# Mutating a nanobody against sporulation initiation phosphotransferase F

The surface this nanobody covers is a mix of helix and loop, where acidic side chains, methionines and tyrosines lie alongside a pair of arginines. It belongs to sporulation initiation phosphotransferase F from Pirellulales, and the sequence used may be a single domain of that protein. All structures and outcomes here are predictions of how well the two chains fit, and none has been tested by experiment.

Target sequence: MCDSLLIVDDDPDQLDILSRIFPRSDYHVVAVNHPRRALEAASSQQFQVALLDLSLPDMDGMELMQRLQRTQDSLQVIILSGYDYPSSNAKADGAFAVLTKPCSLALLKATVTRALERKVVVSMS

Starting nanobody (VHH): EVQLVESGGGLVQAGESLRLSCAASGSITDIFSMGWYRQPPGKQREGVAAIYRSGYTHYAESVKGRFAISKANAKNTVYLQMNSLRPEDTAVYYCKVTLSDGDYWGQGTQVTVSS

Backbone model:
Amino acid sequence: MCDSLLIVDDDPDQLDILSRIFPRSDYHVVAVNHPRRALEAASSQQFQVALLDLSLPDMDGMELMQRLQRTQDSLQVIILSGYDYPSSNAKADGAFAVLTKPCSLALLKATVTRALERKVVVSMS
Amino acid sequence: EVQLVESGGGLVQAGESLRLSCAASGSITDIFSMGWYRQPPGKQREGVAAIYRSGYTHYAESVKGRFAISKANAKNTVYLQMNSLRPEDTAVYYCKVTLSDGDYWGQGTQVTVSS
Repeated sequence: MCDSLLIVDDDPDQLDILSRIFPRSDYHVVAVNHPRRALEAASSQQFQVALLDLSLPDMDGMELMQRLQRTQDSLQVIILSGYDYPSSNAKADGAFAVLTKPCSLALLKATVTRALERKVVVSMS
Repeated sequence: EVQLVESGGGLVQAGESLRLSCAASGSITDIFSMGWYRQPPGKQREGVAAIYRSGYTHYAESVKGRFAISKANAKNTVYLQMNSLRPEDTAVYYCKVTLSDGDYWGQGTQVTVSS
């Protein structure tokens, strides 16, 4: 079973890079450039992990996280931020993790793996 | 039901300050975030500032360093202190409150900054 990953970033170059590091043989990746498209995707399928850029048009990534988690309460969200966002605040606000851009692709992949491991633990309890 | 009452808008000269407030009333549950959006004349509504449950604040780049968002939890009230106002800050400012059960918007308050 492939894990489903939602990626939301309004920068097309970043969206392309992020889509390529999660191979389609291992992941079902939905990559969109607008929060409205993300909400539409979430209305038709479940996701295990979401990568949300904090700066998005019309609503920020934290607002988008809140809206996605209303209907997908086990969704693990990783916030990608151009600003420092302390990890304790991000976790208290409902994110699994926050990564400050630029971040290494290795760190990003490792963080997704950790988020998937957290999802399994929550489901078993 | 939740109602939002915004106040503090008006006409000011460039370089002056205004303080907006937005009080939420009604069936207030867990507040996820409170914030401000603005709609400049002839343009789309854009985010200005947000404060999340944890106290973390986020600002649009164009207002960073000039605007400060804060909240009074006991009063379910969010404030926007707007300093060093510029003509491009002219807009209708909207309060937004995100609760666990839904999003709520104020009616908007006009801010006009003359040069």

Residues are numbered sequentially along each chain, without an antibody numbering scheme. On the target, a loop carrying D58 and D60 leads into a helix with M62, E63, M65, Q66, R67 and R70. Loop residues Y83 and Y85 and helical N89 and D93 extend the site. The nanobody meets this surface with its three CDR loops and part of its framework. Each mutant is built on the current lead, initially the starting design, and compared with it. Mutations always refer to the binder.

## F32Y+R53K

F32Y+R53K is predicted to be strongly deleterious. In the starting design, F32 in CDR1 rests against target M62, M65 and Q66, while R53 in CDR2 hydrogen-bonds through its backbone to target D93. The mutant cannot be placed reliably on the target, so there are no new contacts to read. This pair alone cannot show which mutation is responsible, and neither is kept.

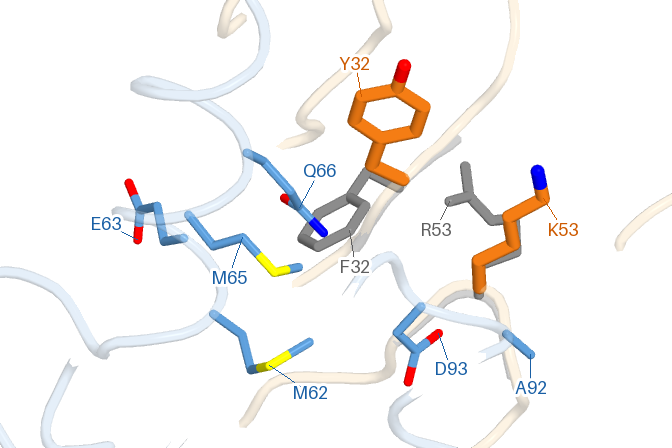
F32Y+R53K near target M62, M65, Q66 and D93, with old side chains in gray, new ones in orange and target residues in blue. Dashes in these pictures mark polar contacts in a single prediction; the discussion ignores those that don't recur across predictions.

## F32Y

By itself, F32Y makes the nanobody far less likely to bind, by the model, again with no dependable pose. Tyrosine adds only a hydroxyl, but the ring's neighbors include target M62 and M65, which probably offer a polar tip little room or compensation for shedding water. F32Y is enough to account for the previous result, leaving the effect of R53K unknown.

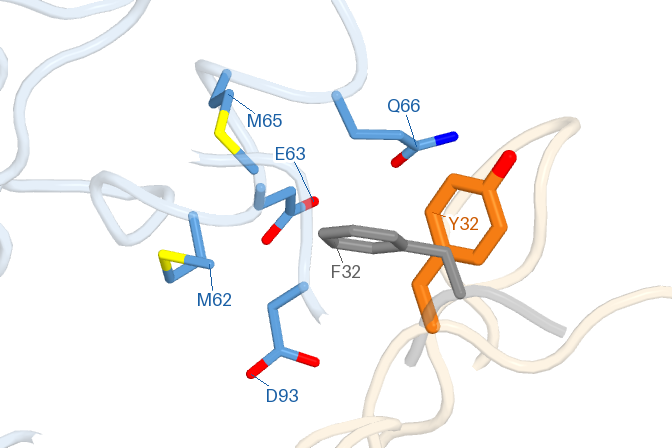
F32Y beside target M62, M65 and Q66.

## Y52F

Y52F underperforms badly in silico. Binder Y52, in CDR2, lies against target D60 and M62 and hydrogen-bonds to D60. Phenylalanine keeps the ring but has no hydroxyl to donate, and the predicted complex becomes uncertain. The likely cost is an aspartate left beside a nonpolar ring without its partner.

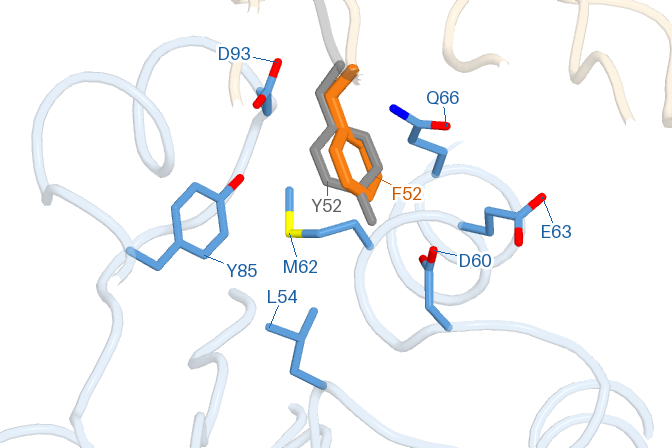
Y52F with target D60, M62 and Y85.

## S54Y

The prediction for S54Y is much weaker binding. S54 in CDR2 uses both its backbone and its small side chain to hydrogen-bond with target N89 and D93. No trustworthy pose emerges with tyrosine, whose bulk would plausibly push apart groups that serine holds at close range. The starting design remains the current lead.

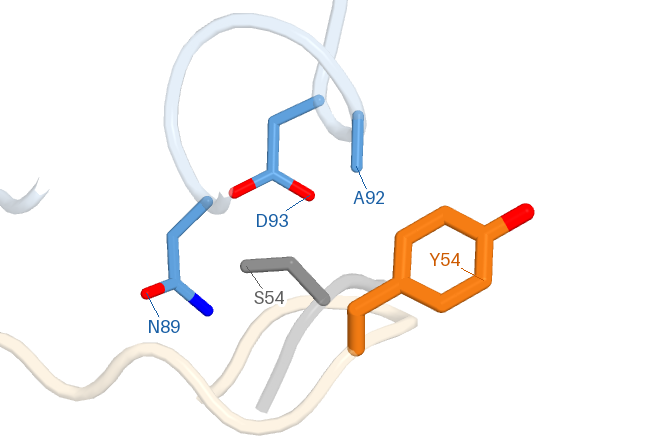
S54Y laid onto the earlier design's pose, near target N89, A92 and D93.

## S100D

S100D is computed to be favorable. S100 in CDR3 only grazes target Q66 and R70, whereas D100 makes a backbone hydrogen bond to R70. Elsewhere, framework Y37 gains contact with target D58 and a hydrogen bond to the backbone of D60. A negative charge suits the arginine-bearing end of this helix, but D100 forms no salt bridge, so the benefit may come from better seating of the loop. This mutant becomes the current lead.

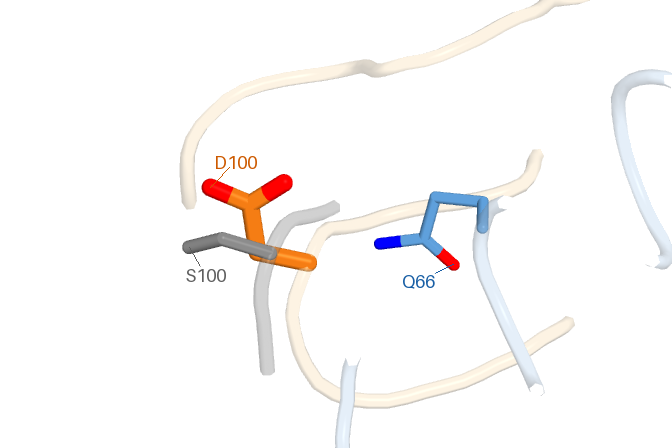
S100D next to target Q66.

## F32Y on the S100D design

Repeated on the new lead, F32Y is again computed to be highly unfavorable. Binder F32 now touches target D93 as well as M62, M65 and Q66, yet the tyrosine version has no credible placement. Even a nearby aspartate, a possible hydrogen-bond acceptor, does not appear to make the hydroxyl acceptable.

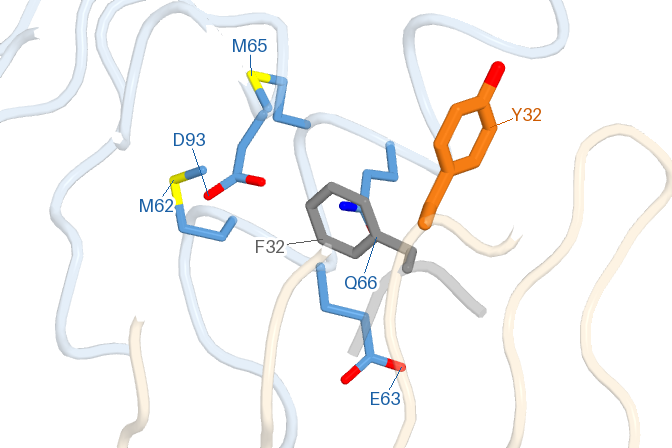
F32Y among target M62, M65, Q66 and D93.

## A50D

With A50D, the nanobody is predicted to bind far more weakly. A50 in CDR2 is just within reach of target D60. The mutant has no settled pose, but a reasonable inference is that aspartate brings both extra bulk and a repelling charge up to this acidic loop.

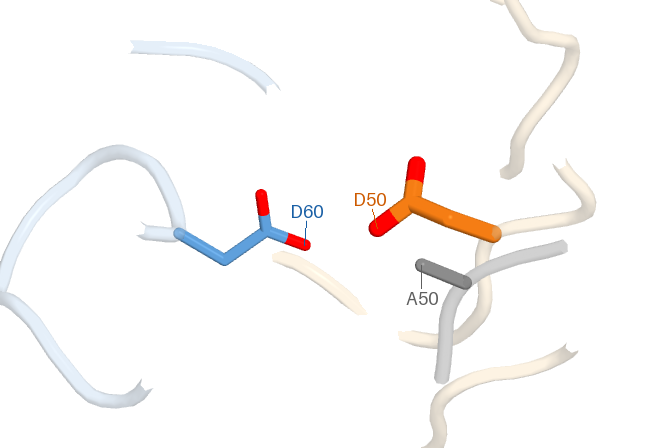
A50D close to target D60.

## A50R

A50R underperforms the current lead in silico, though less severely than A50D. Where alanine only brushed target D60, arginine reaches E63 and forms a salt bridge. Meanwhile binder Y37 loses its contacts with D58 and the D60 backbone, and Y52 no longer lies against D60. The complementary charge seems not to repay the disturbance to its neighbors. Both substitutions suggest that position 50 is best left small, and alanine stays.

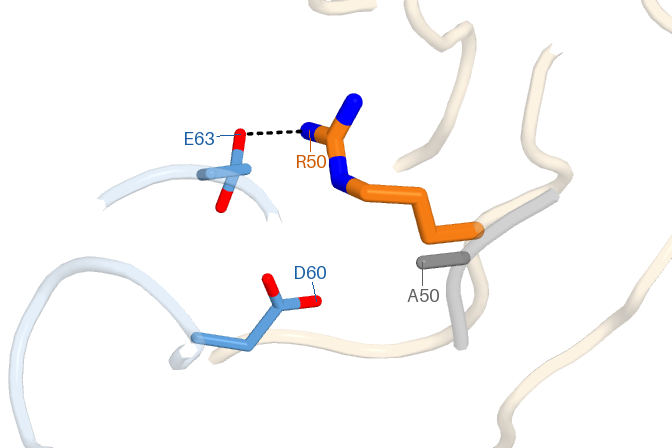
A50R with target D60 and E63.

## G102P

A large deleterious effect is predicted for G102P. G102 in CDR3 has only a glancing contact with target R70, and proline makes no consistent contact. The changes spread further: binder K96 comes near the like-charged target R67, Y37 lets go of D58 and the D60 backbone, and Y52 leaves Y85. Proline's restricted backbone may reshape CDR3 and shift the whole nanobody.

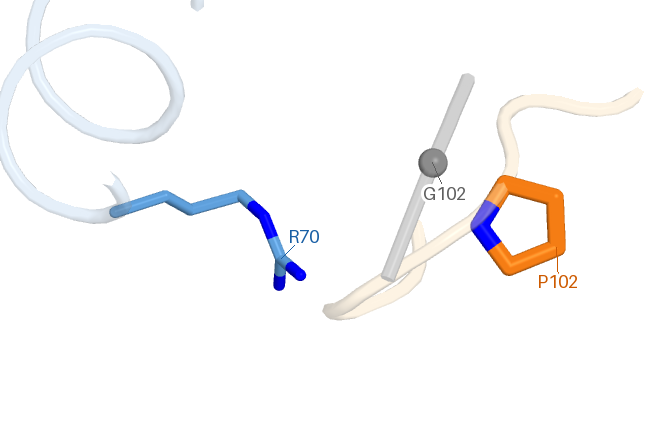
G102P near target R70.

## Y52F on the S100D design

In this background too, Y52F leaves the nanobody much less likely to bind, by the model. Binder Y52 here contacts target Y85 in addition to D60 and M62, but the mutant still cannot be docked with confidence. The broader ring contact evidently does not substitute for the hydrogen bond to D60.

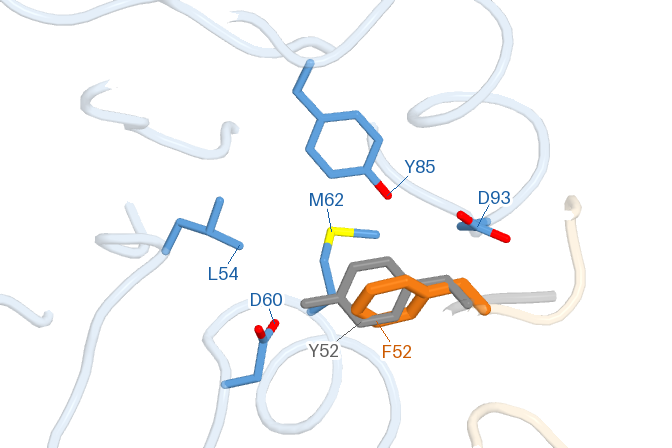
Y52F surrounded by target D60, M62 and Y85.

## Y56S

Y56S is predicted to be neutral. Y56 in CDR2 lies across target Y85, P86 and N89 and hydrogen-bonds to the backbone of D84. Serine retains contact with Y85 and hydrogen-bonds to N89, while binder S54 loses its own bonds to N89. The ring appears dispensable, with one serine taking over from another at N89. The mutation is not carried forward.

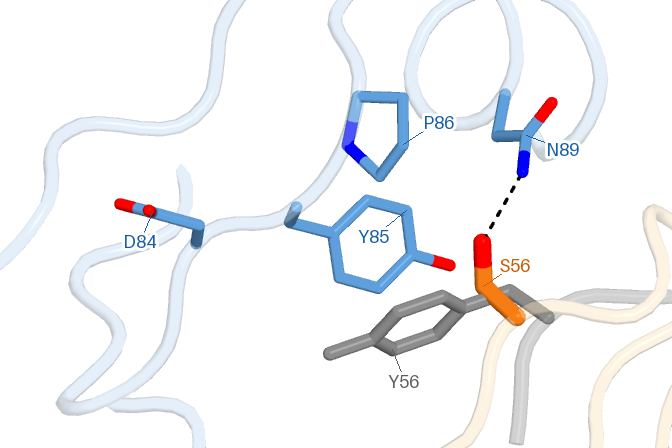
Y56S beside target D84, Y85, P86 and N89.

## Y56F

Y56F performs about as well as the current lead in silico and is also set aside. Phenylalanine preserves the packing against target Y85, P86 and N89 but gives up the bond to D84. Binder Y37 also loses its bond to the D60 backbone, and Y52 its contact with Y85. Unlike the hydroxyl of Y52, that of Y56 seems to contribute little.

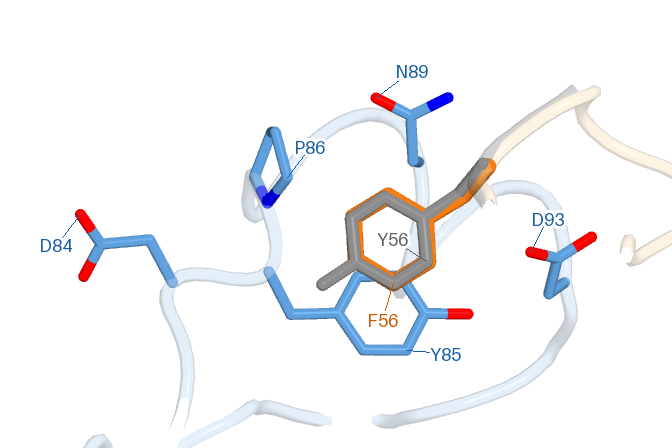
Y56F against target D84, Y85, P86 and N89.

## T57L+T98V

The double mutant T57L+T98V is predicted to bind more tightly. Position 57 in CDR2 has no persistent target contact as either threonine or leucine. In CDR3, T98 only skims target E63, Q66 and R70, while V98 settles against E63. Binder R53 also regains a backbone hydrogen bond to target D93.

Valine is shaped like threonine with a methyl in place of the hydroxyl, which may suit the aliphatic part of E63. Neither mutation is tested alone, so the credit cannot be divided. Both enter the current lead.

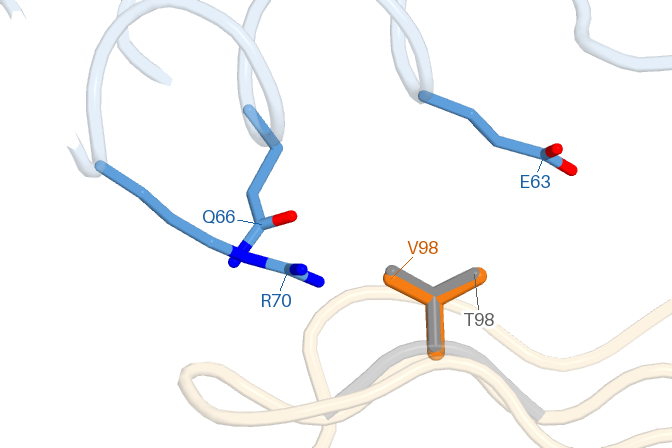
T98V, from the T57L+T98V mutant, with target E63, Q66 and R70.

## Y52F+V98L

Y52F+V98L is computed to be very unfavorable. In the current lead, Y52 bonds to target D60 and contacts M62 and Y85, and V98 rests on E63. The mutant yields no reliable complex. Since Y52F alone has the same effect in earlier backgrounds, it is the likely cause, and V98L cannot be judged.

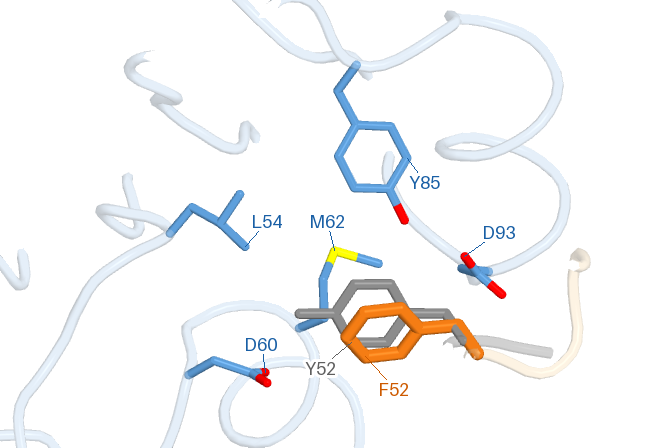
Y52F, from the Y52F+V98L mutant, near target D60, M62 and Y85.

## D100P

D100P underperforms by a wide margin in silico. The backbone of D100 now hydrogen-bonds to target Q66 and R70, and proline retains only the link to R70. Binder L99 loses its backbone bond to Q66, and Y37 its packing on E63. Proline removes a charge and an amide hydrogen while stiffening the loop, any of which could loosen CDR3 from the helix.

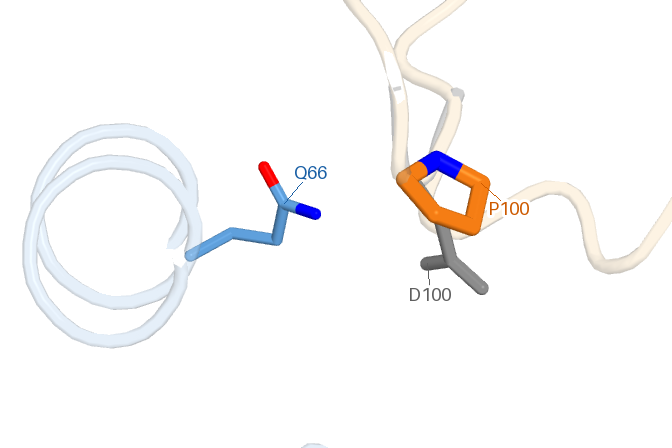
D100P alongside target Q66.

## Y56G

Y56G is predicted to be beneficial. Glycine gives up the bond to target D84 and keeps only faint contact with Y85 and N89. Binder S54 gains a hydrogen bond to the N89 backbone and H58 gains one to Y83. Against that, F32 leaves M65, R53 loses its bond to D93, and framework E61 loses its bond to Y83.

The contacts alone do not clearly explain a net gain. Because serine and phenylalanine were neutral in the earlier background, glycine's backbone freedom may matter more than size, letting CDR2 settle differently. This mutant is the new lead.

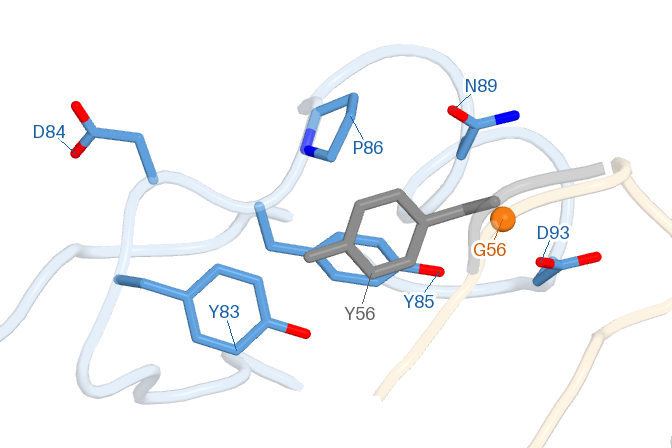
Y56G with target Y83, D84, Y85, P86 and N89.

## G56H+G102D

G56H+G102D is less likely to bind than the current lead, by the model. Histidine restores ring contact with target Y85, P86 and N89, while D102, like glycine, scarcely reaches R70. Binder D100 gains a backbone bond to Q66, but S54 loses its bond to the N89 backbone. That loss fits the idea that G56 helps CDR2 settle, although either glycine replacement could be responsible. Neither is kept.

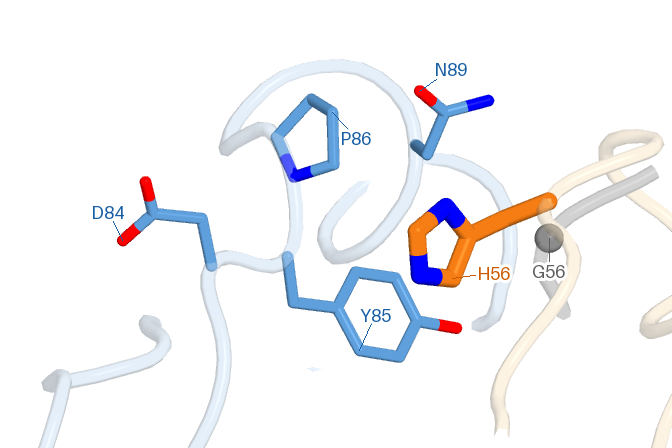
G56H, from the G56H+G102D mutant, beside target Y85, P86 and N89.

## The resulting nanobody

The best design overall is Y56G+T57L+T98V+S100D. It far outperforms the starting nanobody in silico, and its interface is predicted with confidence.

Final sequence: EVQLVESGGGLVQAGESLRLSCAASGSITDIFSMGWYRQPPGKQREGVAAIYRSGGLHYAESVKGRFAISKANAKNTVYLQMNSLRPEDTAVYYCKVVLDDGDYWGQGTQVTVSS

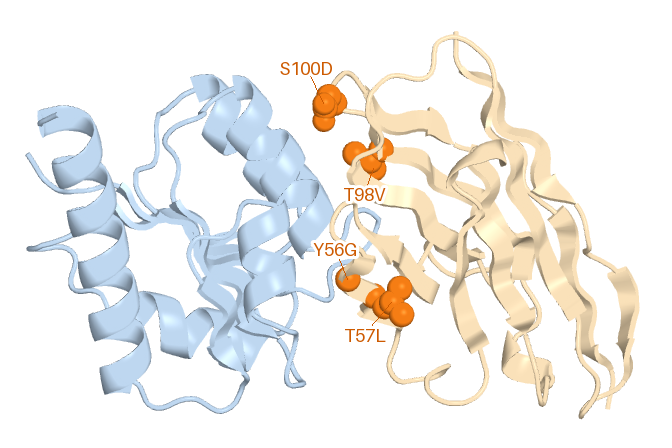
The whole final complex, with the target in pale blue, the binder in pale orange and side chains that differ from the start as orange spheres.

## What this target wants from a binder

The predictions favor phenylalanine at binder position 32, against target M62, Q66 and D93, and tyrosine at 52, where a hydroxyl can meet D60. They favor small residues in the rest of the tested CDR2 contact face: alanine at 50, a hydrogen-bonding serine at 54 for N89 and D93, and glycine at 56. Binder H58 and the backbone of L57 bond to target Y83.

Along the target's first contact helix, aspartate is favored at binder position 100, and valine at 98 when paired with L57. Binder Y37 and K96 engage target D58 and E63, and D103 forms salt bridges with R67 and R70, though these positions are never mutated.

The predictions argue against adding a hydroxyl at 32, removing one at 52, placing a larger charged residue at 50 or an aromatic ring at 54, and putting proline at 100 or 102. They favor keeping the existing hydrogen-bond network well seated over adding a salt bridge or ring contact at its expense.